# Fitting an antibody to a GYD domain protein

The target is a GYD domain-containing protein from Syntrophorhabdus aromaticivorans: MPIYIMISTLTDEGRKTLKKHPDRIEEVNREIENMGAKVLAQYAVLGQYDFINILDAPNNEAIAKISIELGSRGTIQIVTLPAIPVDEFIEKWGT

The starting antibody Fv: VH: QVQLQQSGAELARPGASVKLSCKATGYTFSSYEMQWVKQRPGQGMEWIGAIIASFGIIRYTQKFKGKATLTADKSSSTAFMQLRSLASEDSAVYYCAREDSLENYEREIYWGQGTTLTVSS VL: QAVVTQESALTTSPGETVTLTCRSSTGAITEYQWVNWVQEKPDHLFTGLIGGMSYRIPGVPARFSGSLIGDKAALTITGAQTEDEAIYFCALSLSTNEVFGGGTKLTVL

This is the structural model for those sequences.
Amino acid sequence: MPIYIMISTLTDEGRKTLKKHPDRIEEVNREIENMGAKVLAQYAVLGQYDFINILDAPNNEAIAKISIELGSRGTIQIVTLPAIPVDEFIEKWGT
Amino acid sequence: QVQLQQSGAELARPGASVKLSCKATGYTFSSYEMQWVKQRPGQGMEWIGAIIASFGIIRYTQKFKGKATLTADKSSSTAFMQLRSLASEDSAVYYCAREDSLENYEREIYWGQGTTLTVSS
Amino acid sequence: QAVVTQESALTTSPGETVTLTCRSSTGAITEYQWVNWVQEKPDHLFTGLIGGMSYRIPGVPARFSGSLIGDKAALTITGAQTEDEAIYFCALSLSTNEVFGGGTKLTVL
């Protein structure tokens, strides 16, 4: 299962939008689904980042399209990390 | 071949709780998603939720939040679903289904044989 | 809330090709969406056929195929057999849940 950790930071415009329309989070999730990924888990976080999304997506190209589409709106900045479950990582290195 | 063995039929009283099990055999190395589905006669199929034990990720349809609790035991390859505060509308056949996501939107999906739950007064 | 719509019933004959369709109320189904096809036979025997748009699950007979036809997902049975008489569900995978269609009853006469 290709897993990605999408880390985002709201811009000033993003904060204004979310304050007025908090349901925008659900709308963005639907847009992600229409681009071929699933939001498996989603957290609002405190500190230098604002949201963490765990995504099931088929490949890097799908994630790149999602990141460009969402980031181009000027409401968020995105850093995305491909992820391997630790149990799966250990088993692949333990022969 | 992946096979899912579900626990036997349950008879319960209103207000009780029940815990259903789903044991997977035919090991695969990749992470997998165990889904739970409710089927009532004439009402089609309702997706309850899913658990990905390797990530500790659990998802529920809103209707089943608070009603269903999903857990898993990785060492025994067994998923569990507890249903609480049972009522007549909880009488149904409950299925587990194991889903393995592959690349390029491909998936392998395997179904259990179902567990019949009857809630009677 | 997505609603997935399927034909309620179809009739075919042994050796014929039949196509079952699956559409979403929220718009066209695209090649990027995860669509699954499941067969239900008597005594609640569920068998996954297609996992994704076109991936035939190992062990499924080659006469079953999945595709995108226009804005709908499709399950095609090429050379239907009498044992293919069953109910066929499609399911659309979403982030919050999976949505099942109402199922198509296929009769093979």

The target site combines strand residues (I3, K38 to Q42, D56), a helix (E26 to M35) and nearby loops. Antibody residues are marked HC (heavy chain) or LC (light chain) and numbered sequentially along each chain. All structures and binding outcomes here are computed, not measured.

## Step 1: HC F55->R + HC I57->V

Problem: The starting design has no reliable pose, so its contacts are unknown. Is binding preserved with these CDR-H2 replacements?

Solution: No, predicted binding is reduced. Losing hydrophobic surface may be the cause.

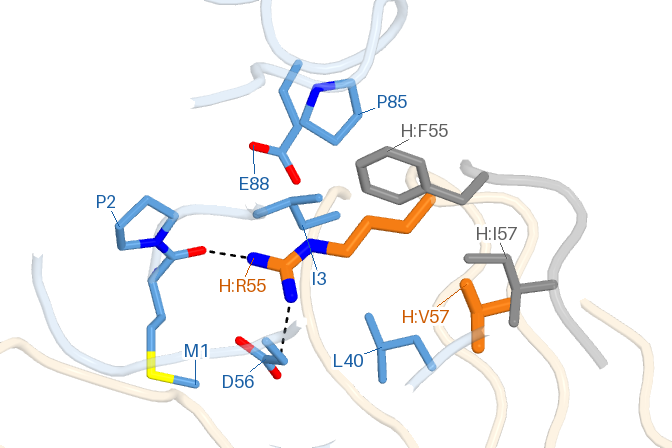
HC F55->R + HC I57->V, old side chains gray and new orange, with target I3, L40 and P85 in blue. Dashes in these pictures mark polar contacts in a single prediction; the text goes by what most predictions agree on, which may be fewer bonds.

## Step 2: HC S101->G + LC S95->R

Problem: Is binding gained or reduced when these CDR-H3 and CDR-L3 serines are replaced?

Solution: Reduced, in the prediction. Glycine's flexibility or arginine's bulk and charge could be responsible.

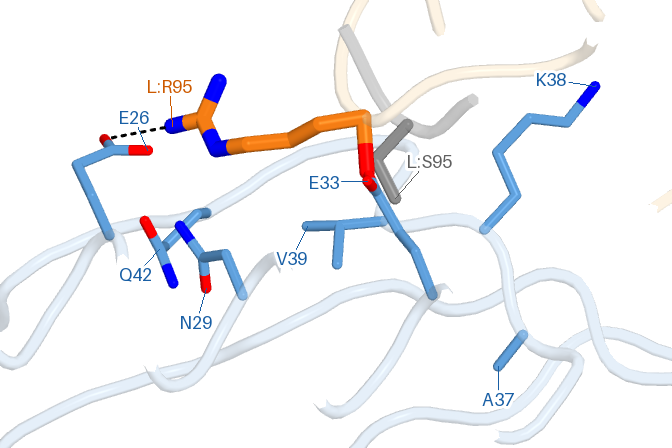
LC S95->R with target E26, N29 and E33.

## Step 3: LC S95->V

Problem: Does a branched, nonpolar residue here confer improved recognition?

Solution: No, modelled recognition worsens. The position may prefer a polar side chain.

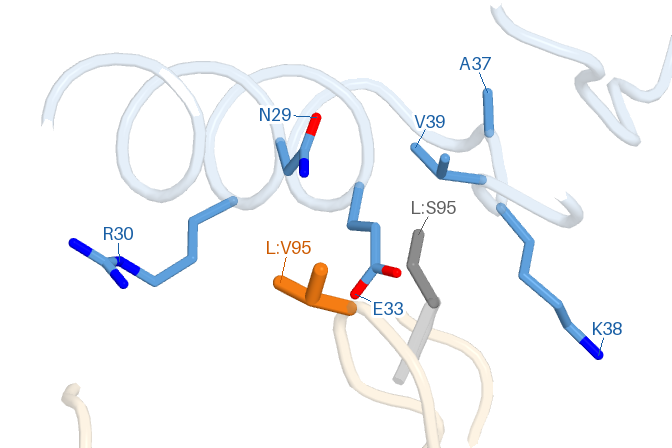
LC S95->V with target N29, R30 and E33.

## Step 4: LC W34->Q + LC S95->V

Problem: Is binding preserved when that valine accompanies a glutamine in CDR-L1?

Solution: No, computed binding falls. Valine is already unfavorable alone, so the effect of losing tryptophan is unclear.

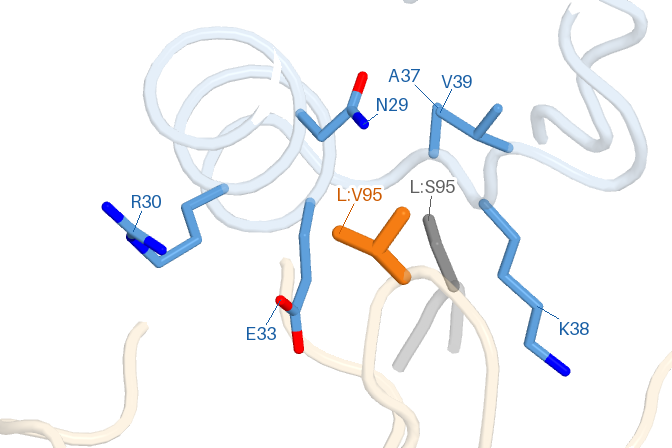
LC S95->V with target E33, K38 and V39.

## Step 5: HC R107->Q

Problem: Is binding gained or reduced without this CDR-H3 charge?

Solution: Predicted binding is reduced. Arginine may complement an acidic target residue, though no dependable pose shows this yet.

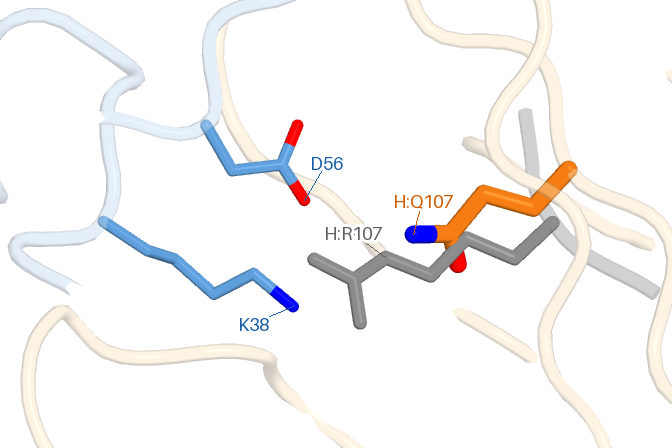
HC R107->Q with target K38 and D56.

## Step 6: HC S54->A + HC E99->D

Problem: Does removing a CDR-H2 hydroxyl while shortening a CDR-H3 acid improve recognition?

Solution: No, predicted recognition worsens, with no contacts to explain why. The start remains the best design so far.

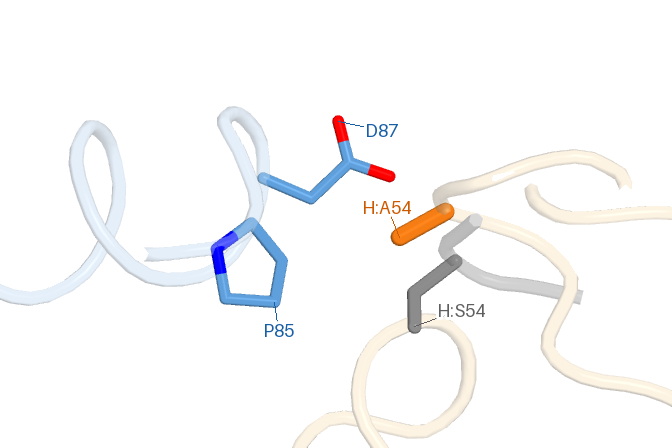
HC S54->A with target P85 and D87.

## Step 7: LC S95->N

Problem: Is binding preserved with an amide in place of this CDR-L3 hydroxyl?

Solution: Preserved and improved, in the model, and the replacement is kept. A credible pose emerges, with a backbone hydrogen bond from LC N95 to target E33. Serine has the same backbone, so asparagine may help by favoring a suitable loop shape.

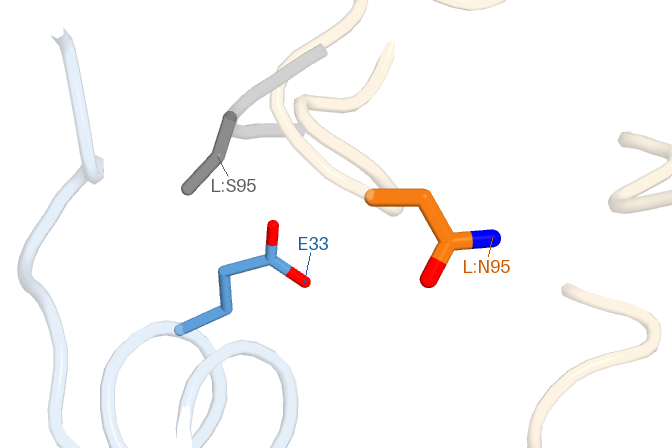
LC S95->N, with the designs superposed, beside target E33.

## Step 8: HC S101->Y + HC N104->L

Problem: In CDR-H3, HC S101 rests on target M1 and hydrogen-bonds to target D56, while HC N104 grazes target P58 and N59. Is binding gained or reduced with more hydrophobic residues?

Solution: Predicted binding is sharply reduced, and the pose becomes uncertain. Tyrosine may crowd a tight polar site, although leucine could share the blame.

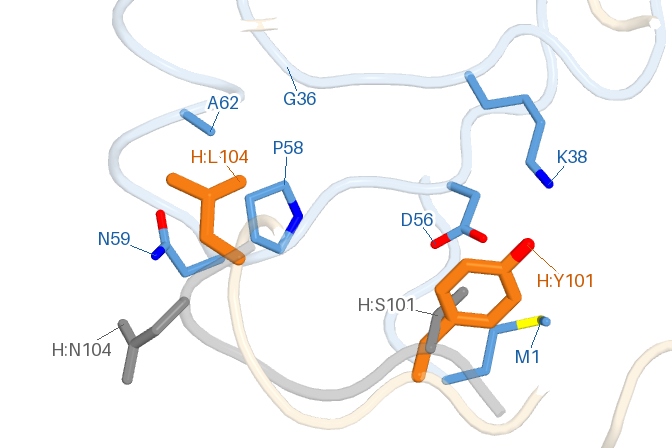
HC S101->Y + HC N104->L, overlaid on the earlier pose, with target M1, D56 and P58.

## Step 9: HC F55->W + HC L102->Q

Problem: HC F55 lies against target I3, A83, I84 and P85, and HC L102 in CDR-H3 skims target P58. Does this pair improve recognition?

Solution: Yes, computed recognition improves, and both are kept. HC W55 covers much the same patch, HC Q102 has no stable contact, and LC W34 now meets target K38. Either a larger ring or a more polar exposed residue could help.

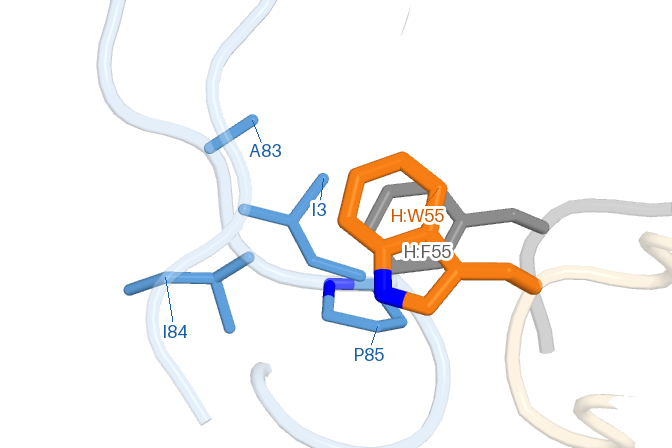
HC F55->W with target I3, A83, I84 and P85.

## Step 10: LC T96->L

Problem: LC T96 in CDR-L3 touches target V39 and makes a backbone hydrogen bond to target E33. Is binding preserved with leucine?

Solution: It is predicted to improve, so leucine stays. It reaches target V39, A41 and Q42, probably covering the strand better with its longer nonpolar chain. LC N95 also gains contact with target E26 and a hydrogen bond to target N29.

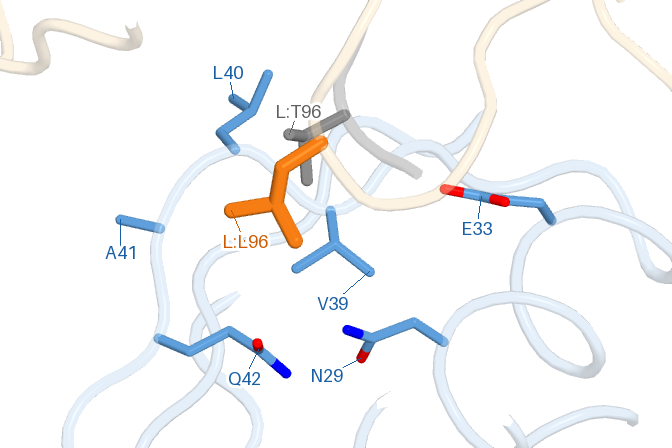
LC T96->L with target V39, A41 and Q42.

## Step 11: HC E103->M

Problem: HC E103 in CDR-H3 only brushes target P2 and P58. Is binding gained or reduced with methionine?

Solution: Neither; predicted binding is about unchanged, and glutamate stays. Methionine merely grazes target P58, and LC N95 loses contact with target E26. Charge seems to matter little at this peripheral position.

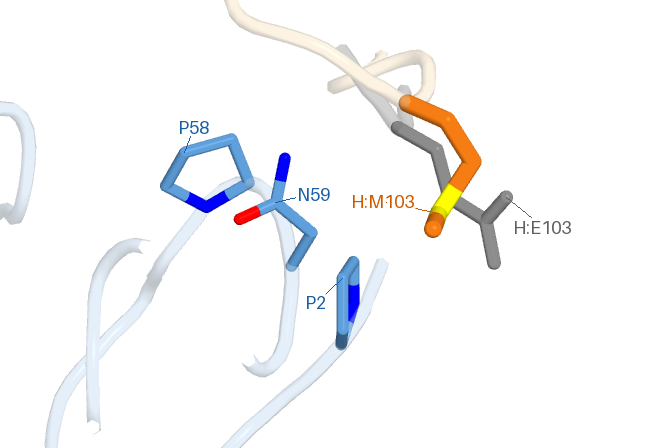
HC E103->M with target P2, P58 and N59.

## Step 12: HC R59->K + LC L94->Q

Problem: HC R59 in CDR-H2 leans on target L40, near the similarly charged target K38. LC L94 in CDR-L3 hardly reaches target E33. Do the replacements improve recognition?

Solution: No; modelled recognition is essentially unaffected, and neither is kept. Lysine retains the charge conflict and loses target L40, while glutamine skims target R30 and E33. New contacts, HC I57 with target A41 and HC S101 with the backbone of target M1, may compensate.

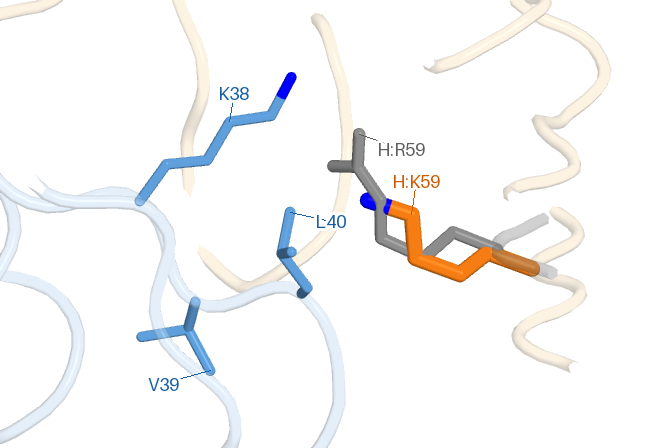
HC R59->K with target K38, V39 and L40.

## Step 13: LC S93->P

Problem: LC S93 in CDR-L3 sits against target K38. Is binding preserved with proline?

Solution: Preserved and improved, by prediction, so proline is carried forward. It still touches target K38, and LC L96 gains target N29. The ring may stiffen the loop in a useful shape.

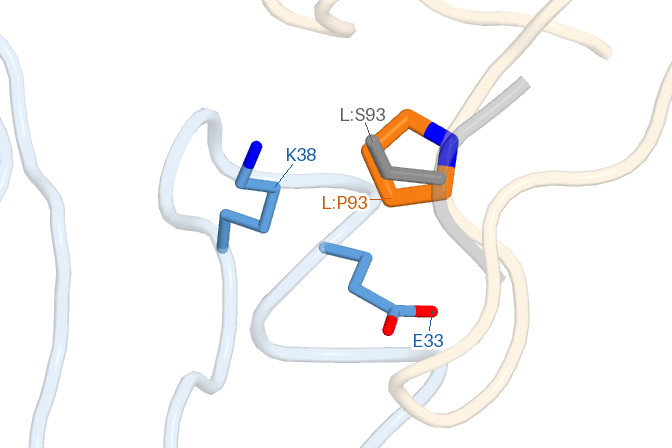
LC S93->P with target E33 and K38.

## Step 14: LC N95->P

Problem: LC N95 touches target E26 and hydrogen-bonds to target N29 and, through its backbone, target E33. Is binding gained or reduced with proline here?

Solution: Greatly reduced, in the model. Proline contacts target N29, R30 and E33, but both hydrogen bonds vanish and neighboring contacts rearrange. Its lack of a backbone NH and a polar side chain is the likely cause.

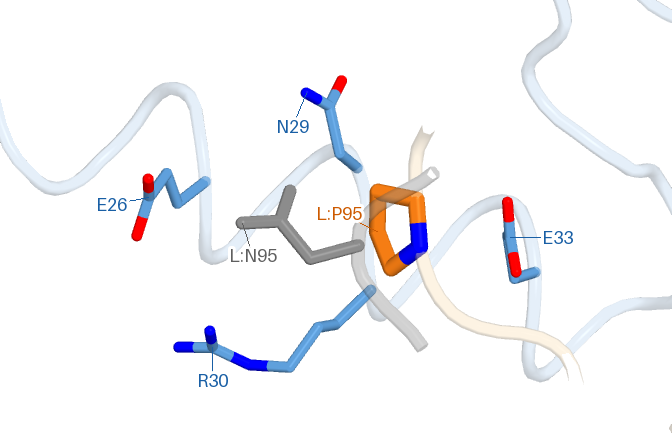
LC N95->P with target E26, N29, R30 and E33.

## Step 15: HC W55->F

Problem: HC W55 now covers target I3, A83, I84 and P85. Does restoring phenylalanine improve recognition?

Solution: No; predicted recognition is about the same, and tryptophan stays. Phenylalanine reaches all but target I84, so either ring seems sufficient. This hints that HC L102->Q mattered in step 9, though the surrounding design has since changed.

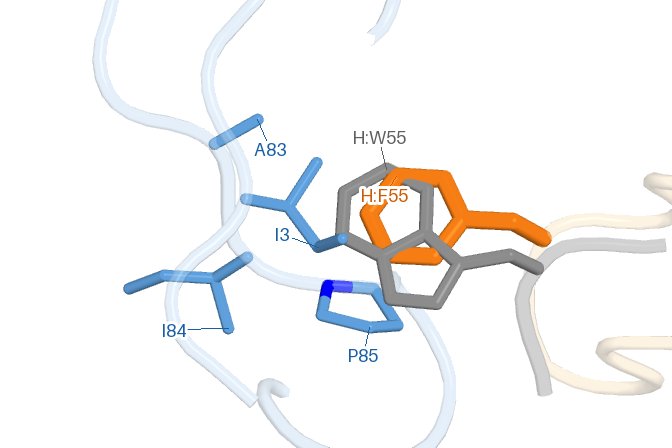
HC W55->F with target I3, A83, I84 and P85.

## Step 16: LC Y32->F + LC Q33->L

Problem: In CDR-L1, LC Y32 contacts target M35, and LC Q33 touches and hydrogen-bonds to target N34. Is binding preserved with less polar residues?

Solution: Computed binding improves, and both are kept. LC F32 retains target M35, and LC L33 shifts to target E33. LC P93 gains target E33, and LC L94 gains target R30. Closer packing along the helix may outweigh the lost hydrogen bond, but neither replacement is tested alone.

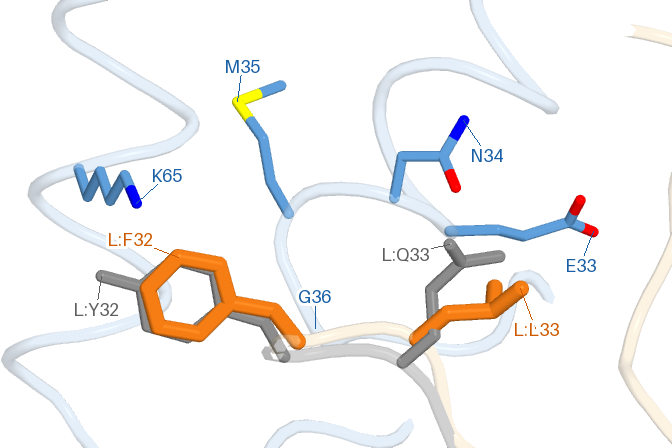
LC Y32->F + LC Q33->L with target E33, N34 and M35.

## Step 17: HC S101->T + LC L33->T

Problem: HC S101 touches target M1 and hydrogen-bonds to target D56, while LC L33 rests on target E33. Is binding gained or reduced with threonine at both?

Solution: Predicted binding is reduced, and the pair is dropped. HC T101 keeps its bond but trades target M1 for P58. LC T33 bonds to target N34, and HC Y105 gains target A62. However, HC N104 loses its bond to target N59, and LC T30 its packing on target N34. Branching near the backbone may disturb either loop.

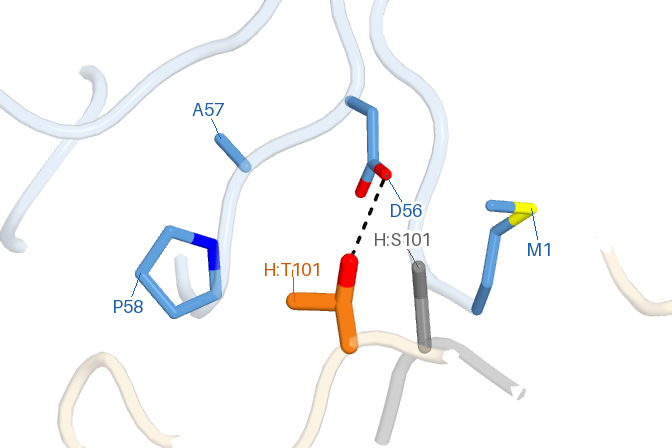
HC S101->T with target M1, D56 and P58.

## The resulting design

The best design, from step 16, carries HC F55->W + HC L102->Q + LC Y32->F + LC Q33->L + LC S93->P + LC S95->N + LC T96->L.

It is predicted to bind far better than the start: VH: QVQLQQSGAELARPGASVKLSCKATGYTFSSYEMQWVKQRPGQGMEWIGAIIASWGIIRYTQKFKGKATLTADKSSSTAFMQLRSLASEDSAVYYCAREDSQENYEREIYWGQGTTLTVSS VL: QAVVTQESALTTSPGETVTLTCRSSTGAITEFLWVNWVQEKPDHLFTGLIGGMSYRIPGVPARFSGSLIGDKAALTITGAQTEDEAIYFCALPLNLNEVFGGGTKLTVL

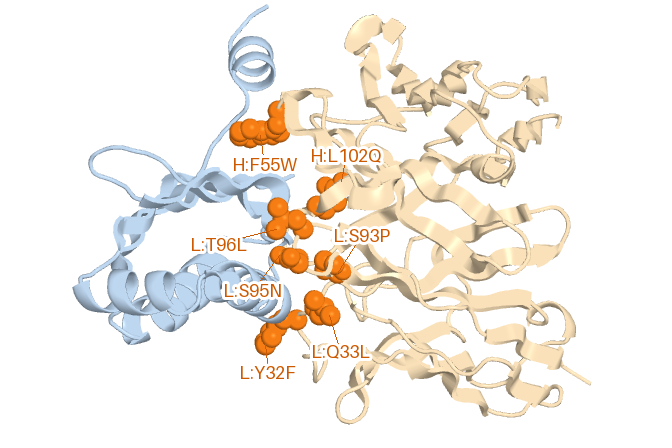
The final complex, target pale blue and antibody pale orange, with replaced side chains as orange spheres.

## What this target wants

Along the target's helix and adjacent strand, the predictions favor hydrogen-bonding LC N95 surrounded by nonpolar packing from LC P93, LC L96 and the pair LC F32 and LC L33. The hydrophobic patch around target I3 and P85 suits either phenylalanine or tryptophan at HC 55.

Complementary charges complete the modelled interface. Target K38 pairs with HC E33, HC E99 and LC E98, and target D87 with HC K74. Target D56 takes a salt bridge from HC R107 and a hydrogen bond from the small HC S101.

The predictions disfavor proline or valine at LC 95 and glutamine at HC 107. Every variant replacing HC S101 also fares worse, though always alongside another replacement.